# Reviewing a nanobody against a DUF4325 domain-containing protein

The target, from Alphaproteobacteria: MTEISIARDFSRTPGGRFRRHGPFSGEDFRERHLEGALVAALKSGEPIVIQFDGVAGLPSSFLEEAFGGLVRRHPNESVVRLLQFSATERALLPYVALAKQYVQEAAVSA

The starting nanobody, numbered sequentially like the target: QVQLQESGGGLVQAGGSLRLSCAASGHTSSLDSMGWFRQAPGKEREFVGAINWDNGYTSYADSVKDRFTISRDNAKNTVYLEMNNLKPEDTAVYYCAAADVSTYKGSDRDFYGYWGQGTQVTVSS

Predicted complex (target, then binder):
């Protein structure tokens, strides 16, 4: 089981969608953390747990590019089942819900 | 409030190296990251690179990857930009910027709350 903490391993204040717009983007997070974790998860069958606790917030464009983007780039894989989203802070639950929504939306179009 | 002061700019020949510093002062306990932007005359400000304050994770623009290195000294509240193999197109005013958890708005455009005054870097051929 691989756990990636956005706050600890990336940024407490993530940027928007693309690297060209600024640092700590959804594109940057996907390419530098999620793609490698997916390779490992596909081999092991163990989930990738994305820990949301500690972030000050998350732009919707970050969430869509990171997680929707992962599904779009790996169609017909078990990405949806391998991604798990975790938060203990109540204020972060809407971000978890939105991330799940983007994953499902991207999976339907694949 | 956080104040950012850049230093280390100047004139350098192409192929040379230069080190910029950005010192943060004031109420720095909730800073999350610091980074660098640059703006050449007549162009939009562009992202150069940034470093996360606590974990040291770095992010770079593609145009400077492999030539520029960002580092930090948390004891001095200072971030450095080491620029190697400089090219005339690197000529710009370089701005330090900082993201603070307490002022963060979570938008695509307004996540840096603090900016320095800028330091000029000129690369001659």

The site combined target loop residues A7 to G15, G22 to F24 and A56 to P59 with helical residues including R19, D28, R32 and H33. All structures were computed, so every effect on binding is a prediction rather than a measurement. Each variant was built on the incumbent, the best design so far, and compared with it.

## S to T at position 33, Y to N at position 104

This variant was predicted to bind far less strongly than the incumbent. No reliable pose emerged. In CDR1, S33 had rested against target F24. In CDR3, Y104 had covered target T13, P14, A56 and G57 and hydrogen-bonded to the P14 backbone. The smaller asparagine probably could not span both loops.

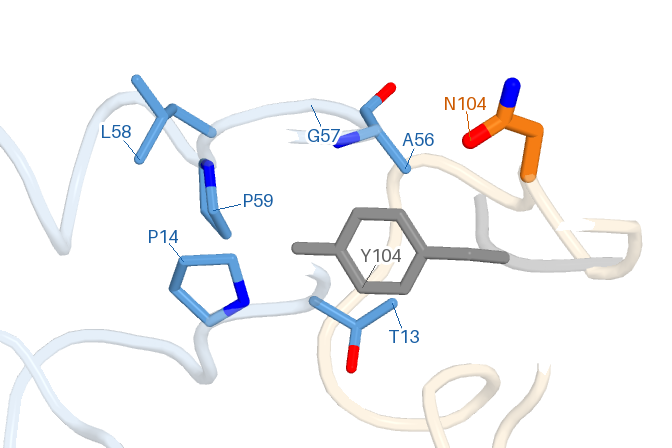
Y to N at position 104, overlaid on the earlier pose near target T13, P14, A56 and G57, with the old side chain gray, the new orange and the target blue. Here and below, any dashes link polar atoms that lie close in one sampled model; the text counts only contacts that most of the models share.

## D to Y at position 32, Y to E at position 57, Y to L at position 112

Introducing these mutations decreased predicted affinity, and the pose was uncertain. Binder D32 had formed a salt bridge with target R12 and hydrogen bonds to S11 and T13. Y57, in CDR2, had lain against target F10, F24, R32 and H33, and Y112 against P23. Losing the charge or either ring could have been responsible.

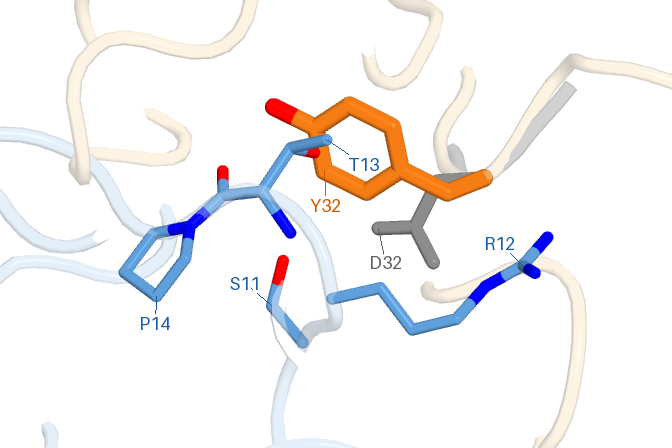
D to Y at position 32, overlaid on the earlier pose near target S11, R12 and T13.

## S to Y at position 30, L to W at position 31

Computed affinity fell after these CDR1 mutations, and the binder could not be placed reliably. S30 had made no stable contact and L31 only grazed target R12, so the contacts did not explain the loss.

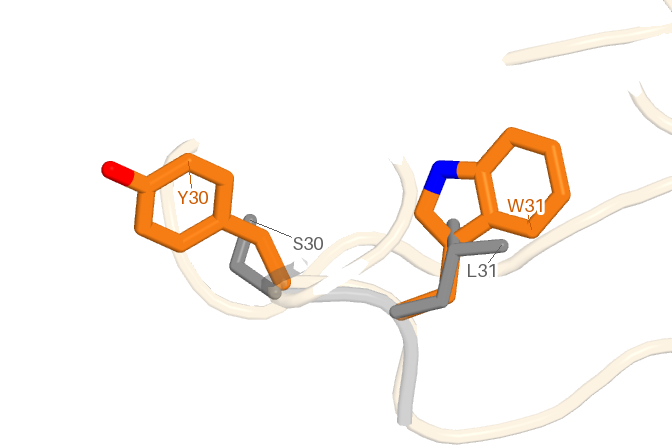
S to Y at position 30 and L to W at position 31, with no target residue close enough to draw.

## D to L at position 32, Y to H at position 104, S to W at position 107

The modelling suggested weaker binding than the incumbent's, without a dependable pose. Leucine could not keep the salt bridge from binder D32 to target R12, and histidine offered less surface than Y104. Tryptophan added bulk where S107 had only brushed target P59.

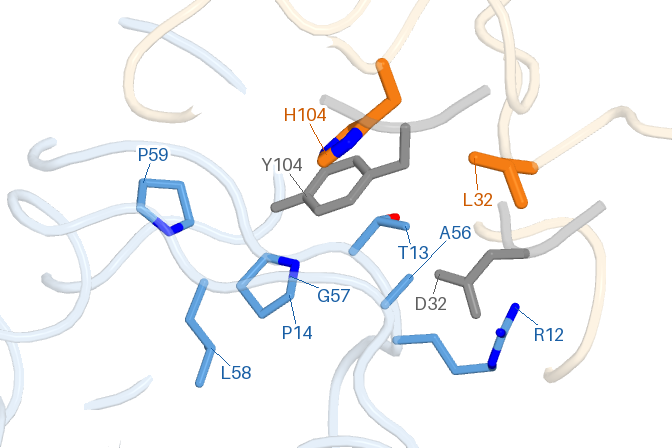
Y to H at position 104 and D to L at position 32, near target R12, T13, P14 and A56.

## S to A at position 33, N to W at position 52, Y to N at position 104

These mutations greatly decreased predicted affinity and left the pose unresolved. Binder S33 and N52 had both touched target F24, where tryptophan may have been too large. Asparagine at 104 again accompanied a large loss, though never on its own.

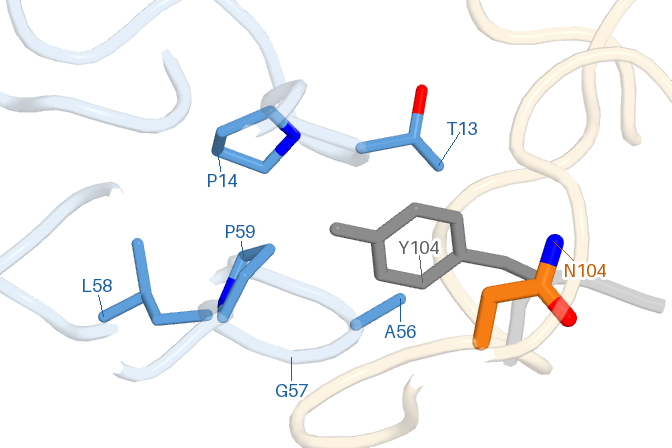
Y to N at position 104, overlaid on the earlier pose near target T13, P14, A56 and G57.

## V to I at position 101, F to Y at position 111, G to D at position 113

Predicted affinity increased, and these CDR3 mutations were carried forward. F111 had lain against target G15 and P23. Y111 kept those contacts, reached T13 and F24, and hydrogen-bonded to the T13 side chain and backbone. I101 met target T13 and A56, whereas valine had met R12. Position 113 stayed out of contact. Elsewhere, binder Y57 gained a hydrogen bond to target H33, while D32 lost one to S11. The added hydroxyl at 111 was a plausible contributor, but was not tested alone.

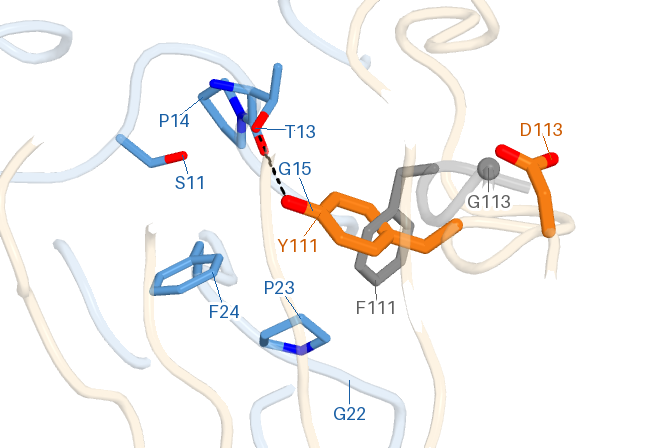
F to Y at position 111 and G to D at position 113, with target T13, G15, P23 and F24.

## S to Y at position 59, G to W at position 106, S to L at position 107

This variant appeared, by computation, to bind much less strongly than the new incumbent. Its pose was unreliable. Binder S59 had fitted against target P23 and F24, hydrogen-bonding to D28 and the F24 backbone, and tyrosine probably crowded that space. G106 and S107 had only skimmed target P59.

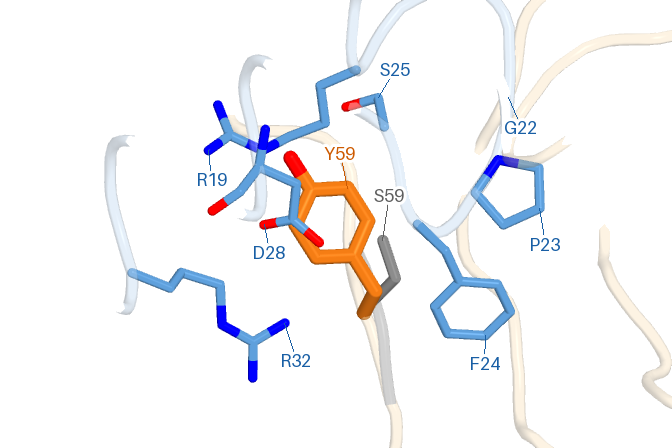
S to Y at position 59, overlaid on the earlier pose near target P23, F24 and D28.

## S to Y at position 59, I to Y at position 101

Introducing these tyrosines sharply lowered predicted affinity, again with no trustworthy pose. The repeated loss suggested that position 59 needed a small residue, although a ring might also have disturbed the fit of binder I101 against target T13 and A56.

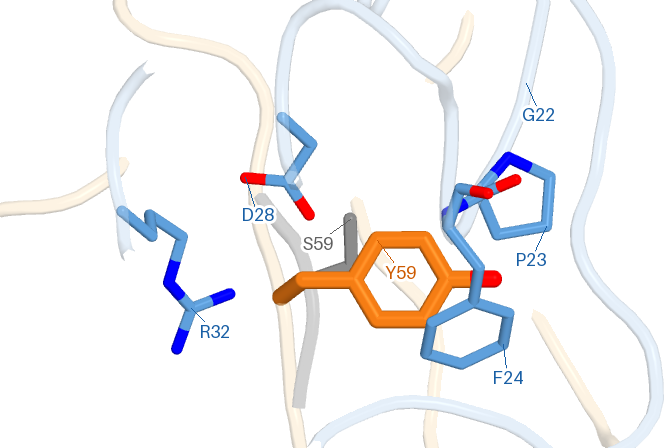
S to Y at position 59, overlaid on the earlier pose beside target P23, F24, D28 and R32.

## W to L at position 53, D to P at position 108

Computed affinity rose, and this variant became the incumbent. In CDR3, P108 traded the aspartate's hydrogen bond to target S61 for packing against G16 and P59. Proline may also have stiffened the loop. Neither residue at CDR2 position 53 made lasting contact, though an indirect effect remained possible.

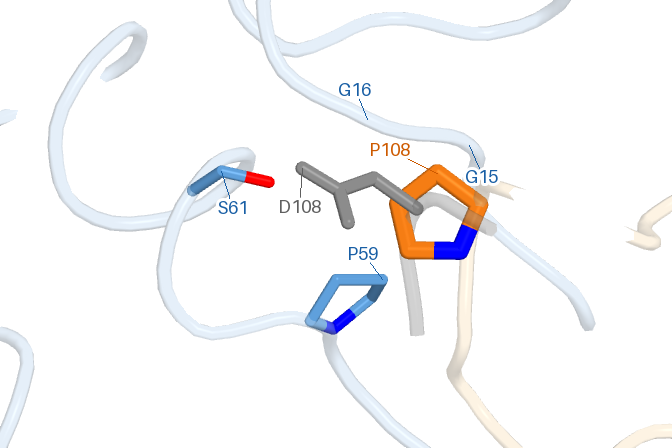
D to P at position 108, with target G16, P59 and S61.

## A to L at position 99, S to G at position 107, R to Y at position 109

This variant was predicted to bind more strongly and replaced the incumbent. None of the old CDR3 residues had been in stable contact. L99 now reached target T13, perhaps filling space that alanine had left empty. G107 and Y109 merely grazed target P59 and H21, respectively, and binder P108 lost its contact with G16.

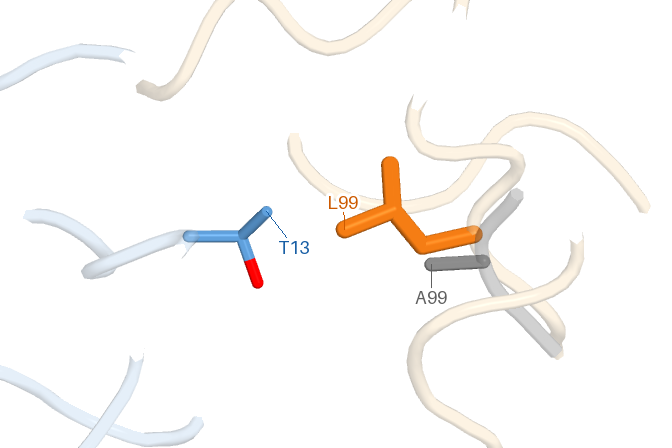
A to L at position 99, beside target T13.

## L to K at position 99, Y to L at position 111

These mutations decreased predicted affinity. K99 still lay against target T13 and added hydrogen bonds to its side chain and backbone. L111, however, lost the tyrosine's bonds to T13 and its packing against T13, G15 and P23. The lysine's bonds apparently did not compensate.

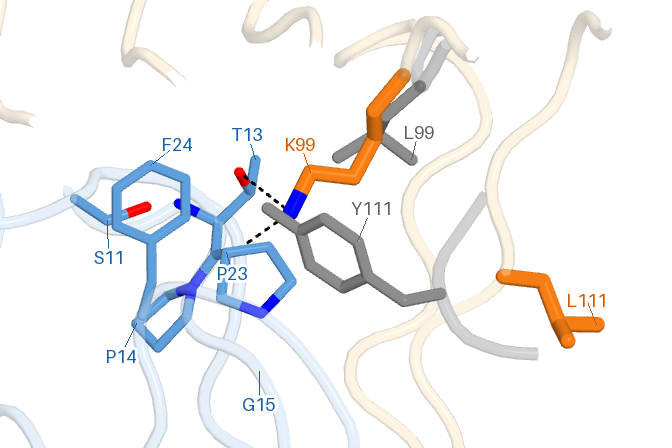
Y to L at position 111 and L to K at position 99, with target T13, G15 and P23.

## D to S at position 54, L to Y at position 99, Y to I at position 111

Modelled affinity dropped steeply. In CDR2, S54 gave up the aspartate's salt bridge with target R12. Y99 preserved contact with target T13, but I111 held none of the tyrosine's contacts. Weakening the hold on both R12 and T13 may have explained the size of the drop.

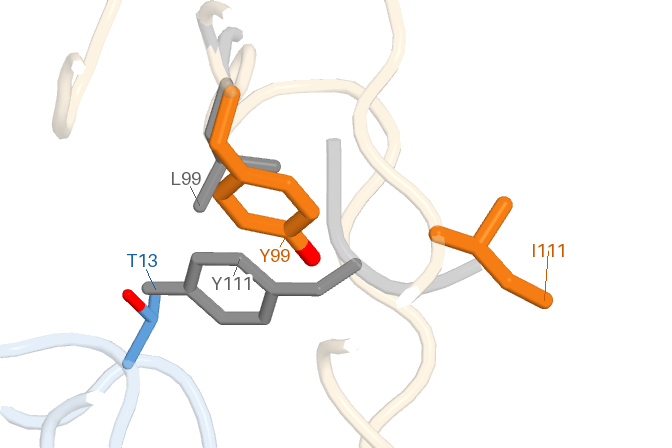
Y to I at position 111 and L to Y at position 99 near target T13, with the old binder overlaid on the new pose.

## D to T at position 32, N to L at position 55, Y to S at position 104

The prediction was for far weaker binding than the incumbent's. Binder T32 lost the salt bridge to target R12 and the hydrogen bond to T13. L55 touched target R8 but could not reproduce the asparagine's bonds to the R8 and F10 backbone. S104 fell out of contact, so all the CDRs gave up interactions together.

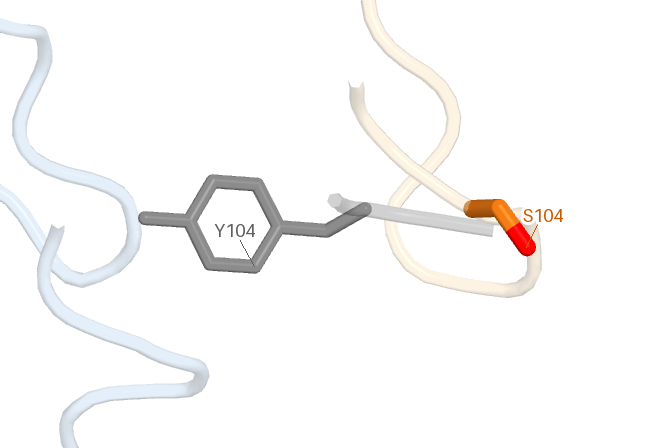
Y to S at position 104, with the old binder overlaid on the new pose and no target residue close enough to draw.

## D to N at position 32, G to E at position 107, Y to L at position 111

Introducing these mutations reduced predicted affinity. Binder N32 kept a hydrogen bond to target T13 but, being neutral, lost the R12 salt bridge. L111 reached target G15 and P23 this time, yet could not hydrogen-bond to T13. E107 found no stable partner. The lost polar interactions were the likeliest cause.

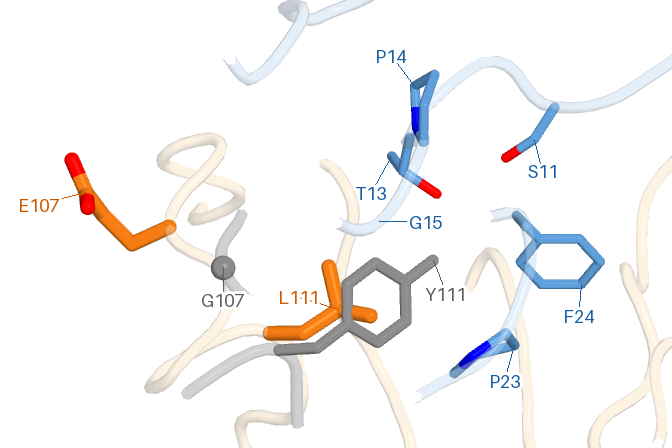
Y to L at position 111 and G to E at position 107, with target T13, G15 and P23.

## A to E at position 50, Y to F at position 57, Y to S at position 111

Computed affinity fell greatly, and no credible pose was found. Glutamate put a charge where binder A50 had met the nonpolar target residues P23 and F24. F57 lacked the hydroxyl that had probably made the bonds to target R32 and H33, and S111 lacked the ring. Any of these could have mattered.

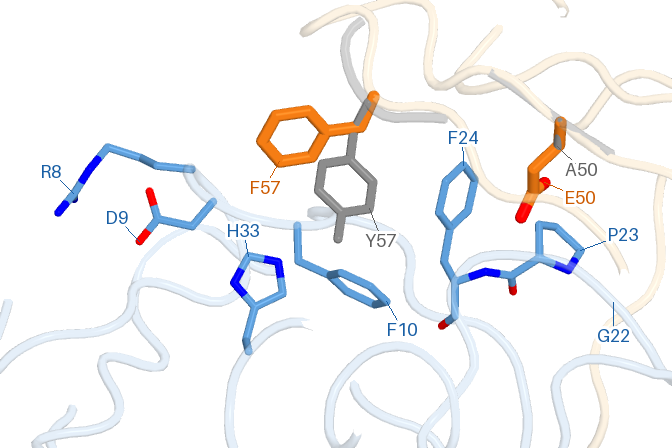
Y to F at position 57 and A to E at position 50, overlaid on the earlier pose near target F10, P23, F24 and H33.

## D to E at position 32, I to L at position 51

This variant was predicted to bind about as strongly as the incumbent, which was retained. Binder E32 kept the salt bridge with target R12 and packed against T13 instead of hydrogen-bonding to it. L51, like isoleucine, only brushed target F24. The result suggested that charge mattered more than length at position 32.

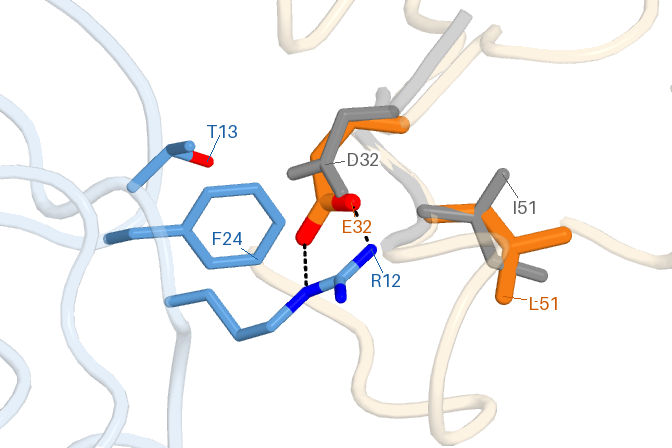
D to E at position 32 and I to L at position 51, with target R12, T13 and F24.

## The best design and what the target favored

The best design carried L53, L99, I101, G107, P108, Y109, Y111 and D113. It had a confidently modelled interface and was predicted to bind far better than the start.

Its sequence: QVQLQESGGGLVQAGGSLRLSCAASGHTSSLDSMGWFRQAPGKEREFVGAINLDNGYTSYADSVKDRFTISRDNAKNTVYLEMNNLKPEDTAVYYCAALDISTYKGGPYDYYDYWGQGTQVTVSS

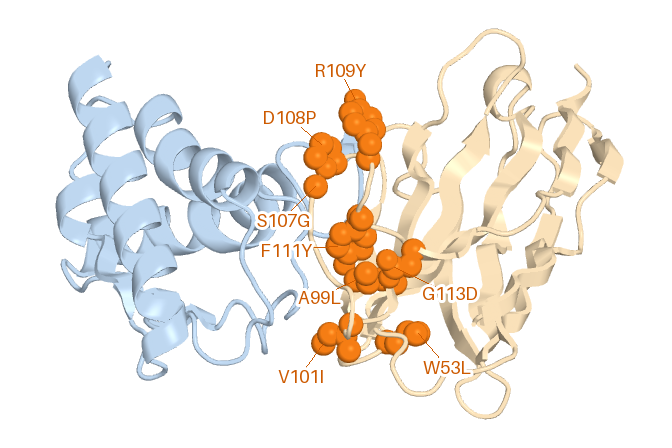
The final complex, with the target pale blue, the binder pale orange and side chains changed from the start as orange spheres.

Because mutations always came in groups, preferences at single positions remained inferences. The predictions favored acidic residues at binder positions 32 and 54, facing target R12, and aliphatic residues at 99 and 101, against target T13. They favored tyrosines at 57, 104 and 111, which combined packing with hydrogen bonds to target R32 and H33, P14, and T13, respectively. Around target P23 and F24, they favored compact residues at binder positions 50, 52 and 59, while N55 suited the exposed backbone of target R8 and F10.

The changes to avoid, on these predictions, were neutralizing either acid, replacing those tyrosines, and adding bulk or charge beside target P23 and F24.